# Walking a nanobody across the surface of a MarR-type domain

The target is an HTH marR-type domain-containing protein from Actinomycetota, possibly one domain of a longer chain. MarR-family proteins are typically bacterial transcription regulators that bind DNA. The binder is a nanobody of 114 residues. Both chains are numbered sequentially from their first residue, so nanobody positions do not follow an antibody numbering scheme.

Target sequence: MTEDELVAGWRDLLSRYHHTWCALDKALRDGHELGASEFEVLDHLAESPCDKPALRMQELGASVHLSQSALSRVVARMEAEGLVSRAMCATDRRGIYVELTEDGRKRHAEAIATHRSVLAAKLA

Starting nanobody: QVQLVESGGGLVQAEGSLRLSCLVSGDLLSSNAVGWYRQAPGKQREFVARINKLGEPFYADSVRGRFTISKDNSKKTLYLQMGSLQPEDTAVYYCRLKADDVYWGQGTQVTVSS

This is the structural model for those sequences.
Amino acid sequence: MTEDELVAGWRDLLSRYHHTWCALDKALRDGHELGASEFEVLDHLAESPCDKPALRMQELGASVHLSQSALSRVVARMEAEGLVSRAMCATDRRGIYVELTEDGRKRHAEAIATHRSVLAAKLA
Amino acid sequence: QVQLVESGGGLVQAEGSLRLSCLVSGDLLSSNAVGWYRQAPGKQREFVARINKLGEPFYADSVRGRFTISKDNSKKTLYLQMGSLQPEDTAVYYCRLKADDVYWGQGTQVTVSS
Repeated sequence: MTEDELVAGWRDLLSRYHHTWCALDKALRDGHELGASEFEVLDHLAESPCDKPALRMQELGASVHLSQSALSRVVARMEAEGLVSRAMCATDRRGIYVELTEDGRKRHAEAIATHRSVLAAKLA
Repeated sequence: QVQLVESGGGLVQAEGSLRLSCLVSGDLLSSNAVGWYRQAPGKQREFVARINKLGEPFYADSVRGRFTISKDNSKKTLYLQMGSLQPEDTAVYYCRLKADDVYWGQGTQVTVSS
């Protein structure tokens, strides 16, 4: 693979990602008052398999591909809208957990079909 | 400047009806998500109903079938028609507009007596 082919492939991937992300963001904002990053937070919290739909900030950031500072701003906005809440870990580690509220669960349920429809239109 | 002014609250007996109105400044009503939230004493503010930017209505489960949200862009007014009111619907009702930021009205008291 030549250097030119490698760069062209990379730019194609970026273009498809950007167009898909923008479509998700528009559809979610228009229909559900959610940004694409906010939906990703909800989706990953709802996937949490155990007792509570909660994730540590570090785990959540890795899952949604945001820096901790960017994730903190997203979480703060979502908390102000009542979709998630932050909790302090009471154990020997100082960890911040993000957990899904009842309103957050309902908003995720409302929005998931929109998200999946856009993915199908853009990636299928 | 964004202004939201609620009206239409009051005292009503159970099974009664009220219609709330929210006057929205400028042309913001037609292009933004708008809705109603309520807060009962000692409780957190909770979602009641909204119309998204596409004009689709959404309702909390507790009010579905009893409340109807609507808007009239020419009158710059958002409405909440509340029917089959019960004492648990007693709250301060707030108009909410979501543009770049979130804006709230001053609230209007609805009291449902048994």

All of this is computed: poses come from structure prediction, and a model's score of the interface, not a laboratory assay, decides whether a change counts as better or worse. Whether any of these nanobodies really binds is unknown.

In the starting pose, the nanobody sat on a strongly charged patch of the target. In CDR2, R50 formed salt bridges with the target's E33 and E110, though it also lay near the like-charged R107. N52 packed on G31 and hydrogen-bonded to its backbone, K53 paired with D30 through both a salt bridge and a backbone-to-backbone hydrogen bond, L54 packed on D30, and F58 packed on E110. From CDR1, A33 rested against E33. From CDR3, K98 packed on E33 and formed a salt bridge with E81.

Each design below altered the parent sequence, meaning the best one so far. A change was carried forward only if the prediction improved.

1. The first design made one change in CDR2, F58->N. In the parent sequence, the F58 ring packed on the target's E110, beside the salt bridge from R50. The result was a large predicted loss, and the parent sequence stayed as it was. The model no longer settled on a trustworthy placement for N58, so no new contacts can be read. A likely reason is that asparagine is smaller and polar, and cannot replace the broad nonpolar surface of phenylalanine.

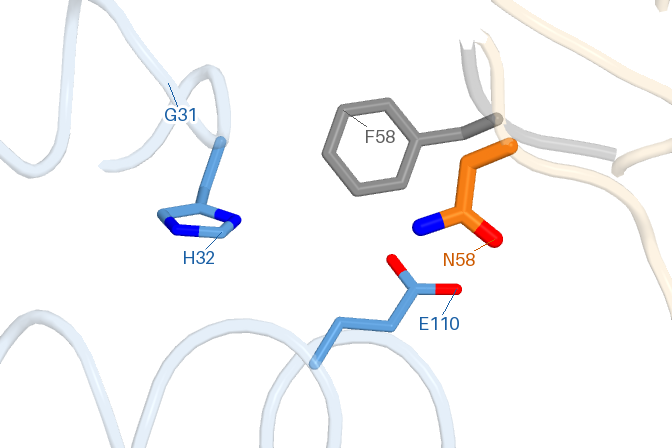
F58->N, with the old side chain in gray, the new one in orange, and the target's G31, H32 and E110 in blue. Each close-up shows one of several predicted models, with close polar atoms joined by dashes; the text counts only contacts that most of the models share.

2. The second design combined L29->F in CDR1, L54->I in CDR2 and V102->A in CDR3. L29 had no steady contact with the target, L54 packed on D30, and V102 only grazed E81. Computed binding went down, plainly though not drastically, so none of the three was kept. F29 still found no steady contact, I54 made only a slight touch on D30, and A102 lost its hold on E81. Elsewhere, A33 no longer packed on E33 and K98 lost its salt bridge with E81. Less nonpolar contact at positions 54 and 102 may have contributed, but the three changes cannot be separated.

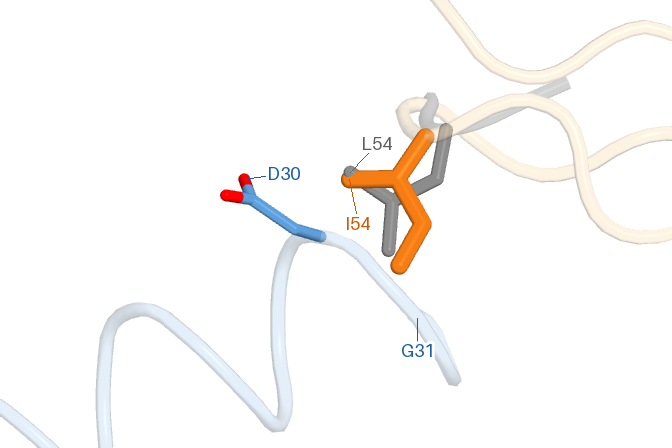
L54->I, beside the target's D30 and G31.

3. The third design returned to position 58 with F58->Q, again replacing the ring that packed on E110. Glutamine is longer than asparagine but just as polar. This change, too, is expected to hurt badly, and F58 remained. The model gave no dependable position for Q58. The extra length did not rescue the interface, which fits the idea that this site needs nonpolar surface rather than reach.

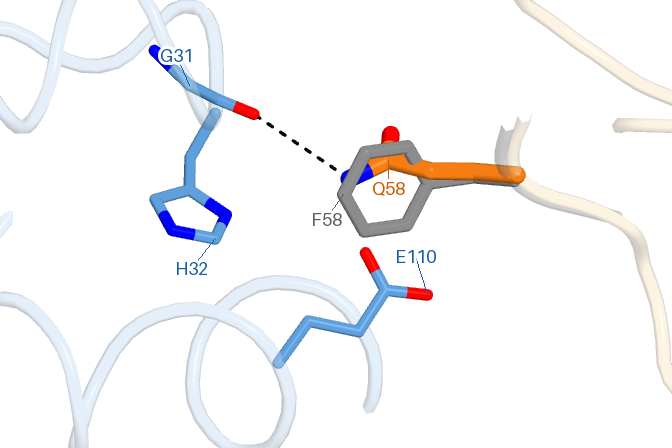
F58->Q, near the target's G31, H32 and E110.

4. The fourth design changed CDR3, R96->H. Despite its positive charge, R96 made only marginal contact with the target's E81. Here the model returned a predicted gain, and H96 entered the parent sequence. H96 hydrogen-bonded to E81, while the framework residue Y37 now packed on E81, and Q44 packed on G82 and hydrogen-bonded to the backbone of E79. One inference is that the smaller histidine let the neighboring residues come closer while still offering E81 a polar partner.

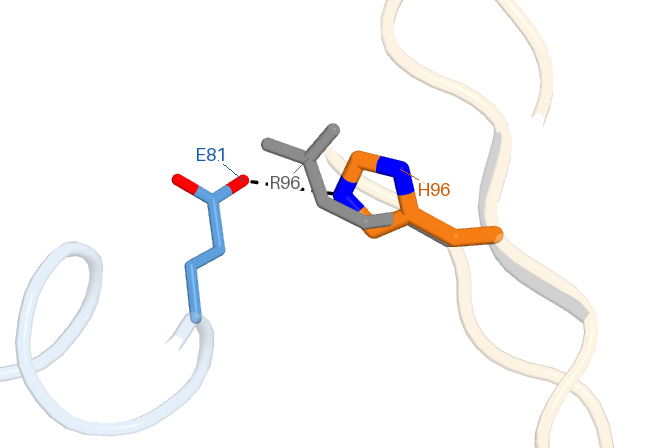
R96->H, with the old binder laid onto the new pose, beside the target's E81.

5. The fifth design carried A33->R in CDR1 with L54->V and F58->L in CDR2. A33 packed on E33, L54 on D30 and F58 on E110. The three together brought a large predicted loss, and the parent sequence was unchanged. None of the new side chains had a reliable placement. Arginine could in principle attract E33, but any such benefit did not show. Leucine is nonpolar yet lacks an aromatic ring, which may matter at position 58, though this trio cannot prove it.

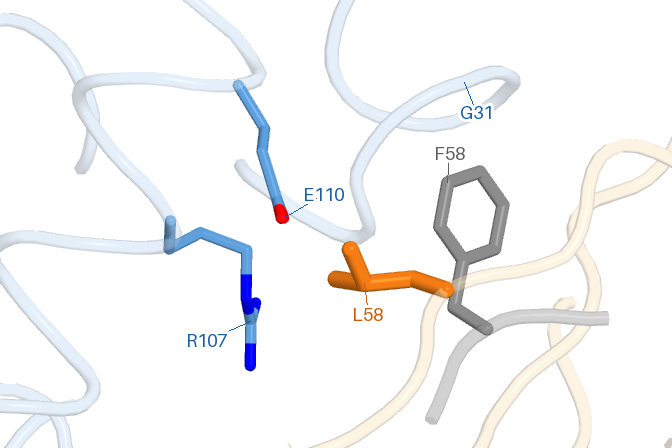
F58->L, near the target's G31, R107 and E110.

6. The sixth design trimmed CDR1 with A33->G, removing the small methyl group that packed on the target's E33. Computed binding went up, and G33 joined H96 in the parent sequence. G33 now only brushed E33, and K53 came near K26 of the target, a like-charged neighbor that should not help by itself. The contacts therefore do not explain the gain directly. Perhaps the smaller residue relieved some crowding near E33.

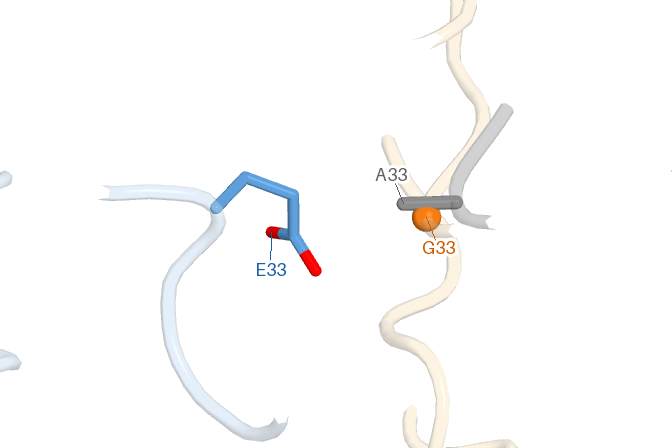
A33->G, beside the target's E33.

7. The seventh design made the change K98->S in CDR3. In the parent sequence, K98 was central: it packed on E33, hydrogen-bonded to that residue's backbone, and formed salt bridges with E38 and E81. The swap gave a predicted loss, and K98 stayed. S98 still packed on E33 and hydrogen-bonded to R77 and E81, and the backbones of Y37, A99 and D100 gained hydrogen bonds to the target. Against that, Y37 lost its hydrogen bond to R107, and Q44 lost its contacts with E79 and G82. The probable cost was the positive charge, which serine cannot supply among three glutamates.

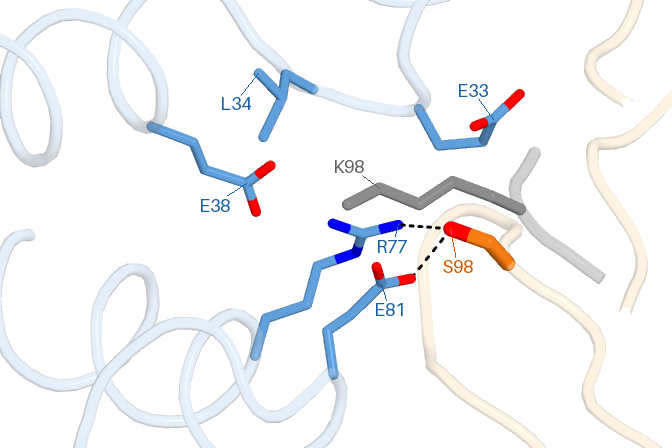
K98->S, among the target's E33, L34, E38, R77 and E81.

8. The eighth design turned to CDR2 with R50->Y. R50 bridged E33 and E110 by salt bridges and packed on E33 and R107, despite sharing a charge with the latter. The outcome was a large predicted loss, so R50 was retained. No believable pose emerged for Y50. Tyrosine has bulk and a hydroxyl group but no positive charge, so it could not replace either salt bridge, the likeliest cause.

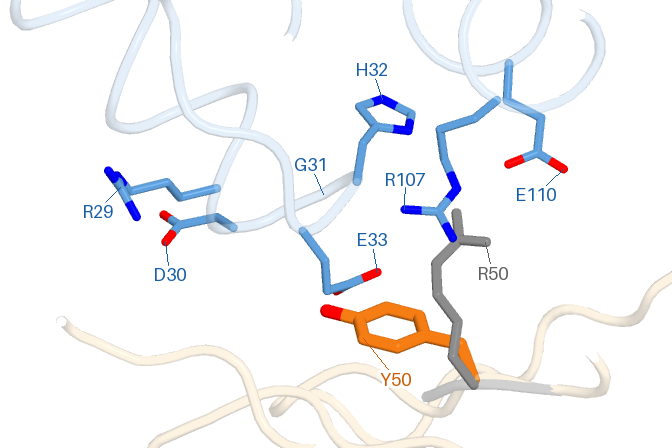
R50->Y, laid onto the parent pose, near the target's R29, D30, G31, H32, E33, R107 and E110.

9. The ninth design reversed an earlier step, H96->R, with G33 now in place. H96 packed on E81 and hydrogen-bonded to it. This reversal is expected to hurt a great deal, and H96 was kept. The pose remained readable: R96 packed on E81 and even formed a salt bridge with it, but lay close to the like-charged R107. Y37 lost its contacts with E81 and R107, and Q44 lost its hydrogen bond to the backbone of E79. A plausible reading is that one added salt bridge did not repay the repulsion and the lost framework contacts.

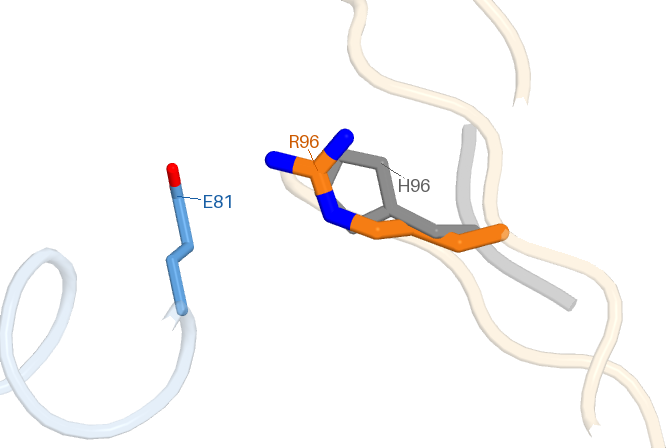
H96->R, beside the target's E81.

10. The tenth design joined N52->D and F58->W in CDR2 with K98->Q in CDR3. N52 packed on G31 and hydrogen-bonded to its backbone, F58 packed on E110, and K98 held E33, E38 and E81. The trio produced a steep predicted drop and was set aside. All three positions lost a confident placement. Glutamine's lack of charge at 98 may have contributed, but this design cannot say how much each change mattered, including whether tryptophan alone would suit position 58.

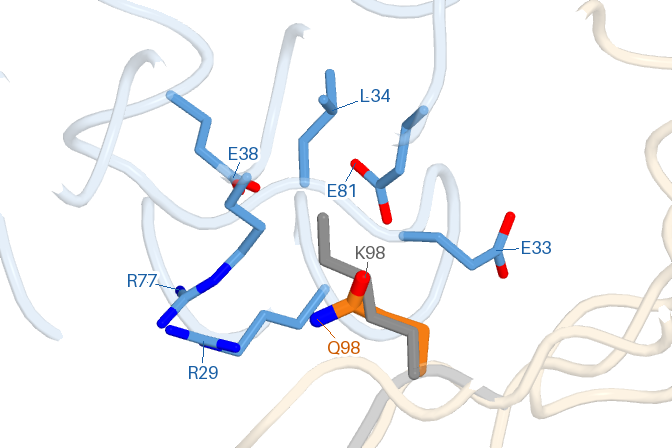
K98->Q, laid onto the parent pose, near the target's R29, E33, L34, E38, R77 and E81.

11. The eleventh design swapped one positive side chain for another, K98->R, at the position that gripped E33, E38 and E81. The prediction was essentially level, so the parent sequence kept K98. R98 reproduced every one of those contacts, while sitting near the like-charged R29 and R77. D61 gained packing on K106, and A99 lost its backbone hydrogen bond to R29. Retaining the positive charge probably explains why so little changed.

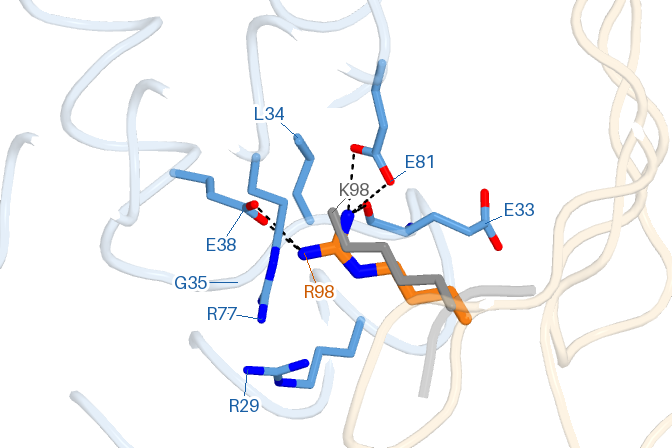
K98->R, among the target's R29, E33, L34, G35, E38, R77 and E81.

12. The twelfth design combined G33->L in CDR1 with H96->L and A99->V in CDR3. G33 touched E33 lightly, H96 packed on and hydrogen-bonded to E81, and A99 hydrogen-bonded to R29 through its backbone. Computed binding went down sharply, and all three were dropped. The model could not place the new side chains with confidence. Leucine at 96 cannot hydrogen-bond to E81 through its side chain, a possible contributor, but the shares of the three remain unknown.

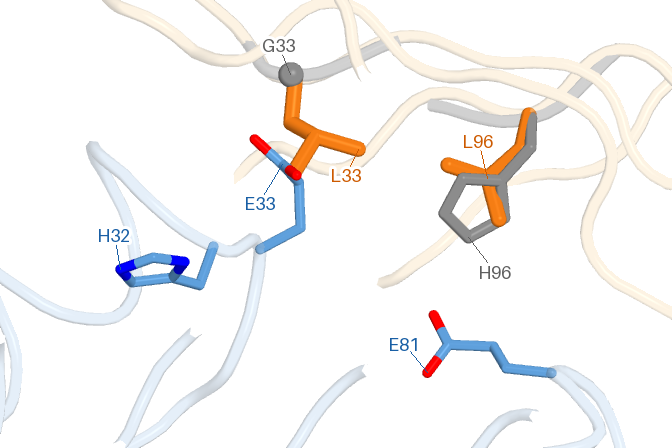
G33->L and H96->L, laid onto the parent pose, near the target's H32, E33 and E81.

13. The thirteenth design changed R50->M, H96->S and D101->Y together. R50 held E33 and E110, H96 held E81, and D101 formed a salt bridge with the target's R77. The combination gave a large predicted loss, leaving the parent sequence intact. No dependable contacts were left to inspect at these positions. Two of the changes removed charges that had been paired with the target, a likely handicap, yet the design alone does not show which change was decisive.

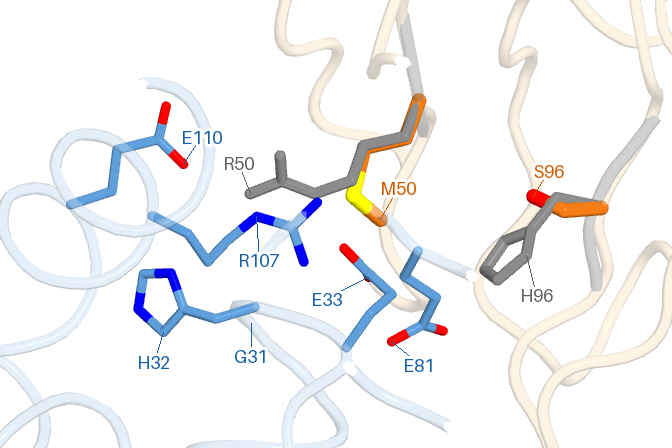
R50->M and H96->S, laid onto the parent pose, near the target's G31, H32, E33, E81, R107 and E110.

14. The fourteenth design tested R50->M by itself, again removing the side chain that paired with E33 and E110. Even alone, it is expected to hurt severely, and R50 stayed. M50 had no trustworthy placement. Methionine is long and flexible but uncharged, so the loss points to charge, more than bulk, as what this position supplies.

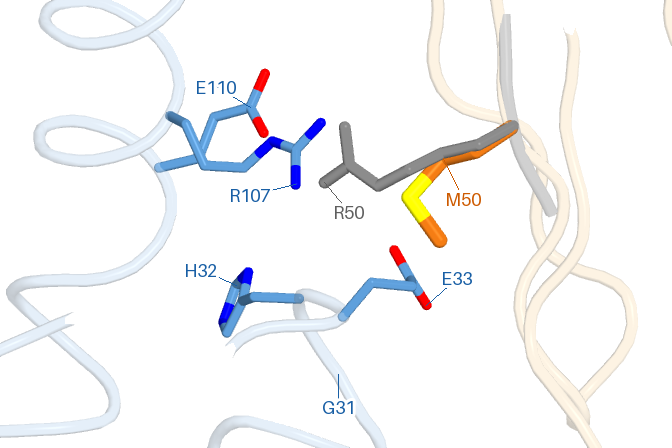
R50->M, laid onto the parent pose, near the target's G31, H32, E33, R107 and E110.

15. The fifteenth design put a short polar residue at the same place, R50->N, where arginine had bridged E33 and E110. Another large predicted loss followed, and the parent sequence held. The model offered no convincing pose for N50. Asparagine can hydrogen-bond, but it is shorter than arginine and carries no charge, so polarity alone was probably not enough.

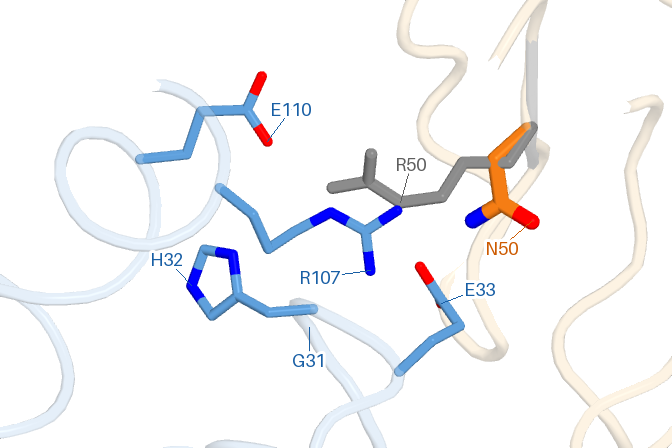
R50->N, laid onto the parent pose, near the target's G31, H32, E33, R107 and E110.

16. The sixteenth design grouped G33->L, F58->Y and D101->Y. G33 grazed E33, F58 packed on E110, and D101 formed a salt bridge with R77. The prediction fell a long way, and nothing was carried forward. None of the three new side chains was placed confidently. Tyrosine at 101 cannot keep the salt bridge to R77, which may have hurt. Tyrosine at 58 does keep an aromatic ring, but its own effect is hidden by its companions.

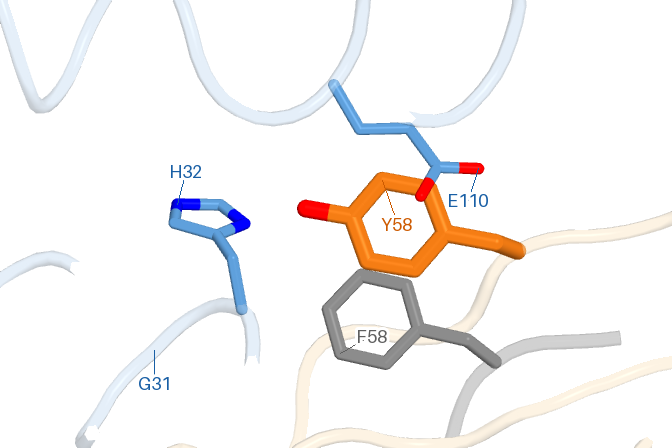
F58->Y, near the target's G31, H32 and E110.

17. The seventeenth design combined R50->Q, K98->P and D101->G. The old residues supplied salt bridges to E33 and E110, to E38 and E81, and to R77, respectively. The model forecast a large loss, and the parent sequence survived unchanged. No reliable contacts remained at the altered positions. All three changes removed a charge paired with the target, the simplest explanation, though their separate contributions cannot be read.

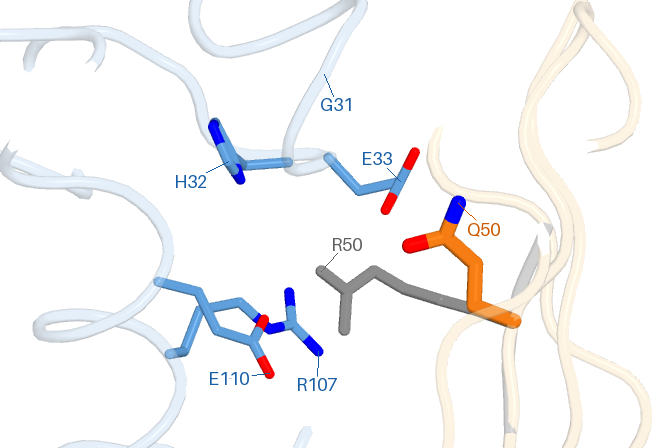
R50->Q, laid onto the parent pose, near the target's G31, H32, E33, R107 and E110.

18. The eighteenth design combined P57->L in CDR2 with K98->R and V102->S in CDR3. P57 had no steady target contact, K98 held E33, E38 and E81, and V102 packed on R77. Together they gave a predicted gain, and all three entered the parent sequence. L57 still made no steady contact, and R98 kept the grip of K98. S102 packed on R77 and added a hydrogen bond to E81. That bond may have helped, since serine offers a polar group that valine lacks. K98->R alone had been level, so the gain probably depended on P57->L, V102->S or the combination, which this design cannot separate.

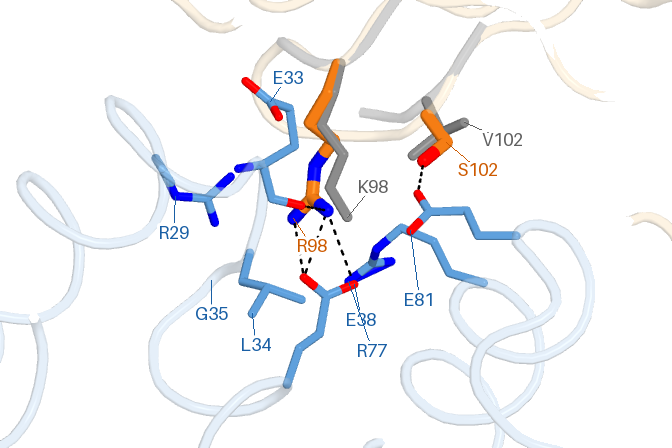
K98->R and V102->S, among the target's R29, E33, L34, G35, E38, R77 and E81.

The last design was therefore the overall best, with a large predicted gain over the start. It carried A33->G, P57->L, R96->H, K98->R and V102->S.

Final nanobody: QVQLVESGGGLVQAEGSLRLSCLVSGDLLSSNGVGWYRQAPGKQREFVARINKLGELFYADSVRGRFTISKDNSKKTLYLQMGSLQPEDTAVYYCHLRADDSYWGQGTQVTVSS

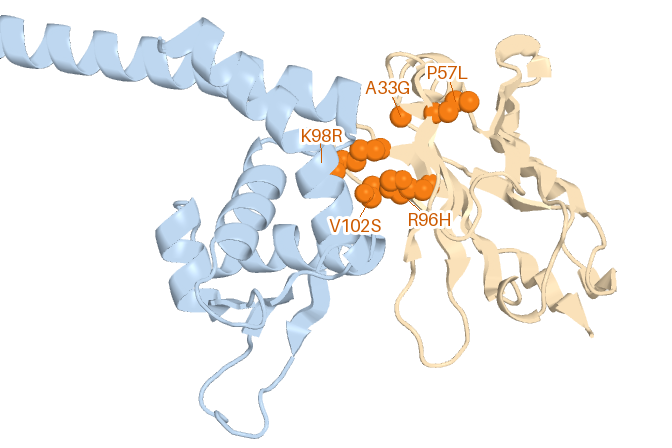
The whole final complex, with the target in pale blue, the binder in pale orange, and the side chains that differ from the start as orange spheres.

**What this target wants from a binder**

The predictions favor a binder that answers the target's charges precisely. Position 50 should stay arginine, facing E33 and E110: tyrosine, methionine and asparagine each brought a large predicted loss alone, and glutamine failed in company. Position 98 wants a positive charge among E33, E38 and E81. Lysine and arginine were interchangeable there, whereas serine was worse, and glutamine and proline appeared only in losing combinations.

Position 58 favors phenylalanine against E110. Asparagine and glutamine were each poor alone, while leucine, tryptophan and tyrosine were seen only in losing groups, so the case against them is weaker. At 96, histidine was preferred to arginine in both direct comparisons, a reminder that an extra salt bridge near R107 is not automatically a benefit. Position 33 favors glycine over alanine, and the larger arginine and leucine fared badly, though only alongside other changes.

Other lessons are tentative. Keeping N52 at G31, L54 at D30 and D101 at R77 seems prudent, but their replacements were never tested alone. Serine at 102 looks promising beside R77 and E81, without separate proof. Above all, the predictions advise against giving up the positive charge at 50 or 98, or putting a polar amide side chain at 58.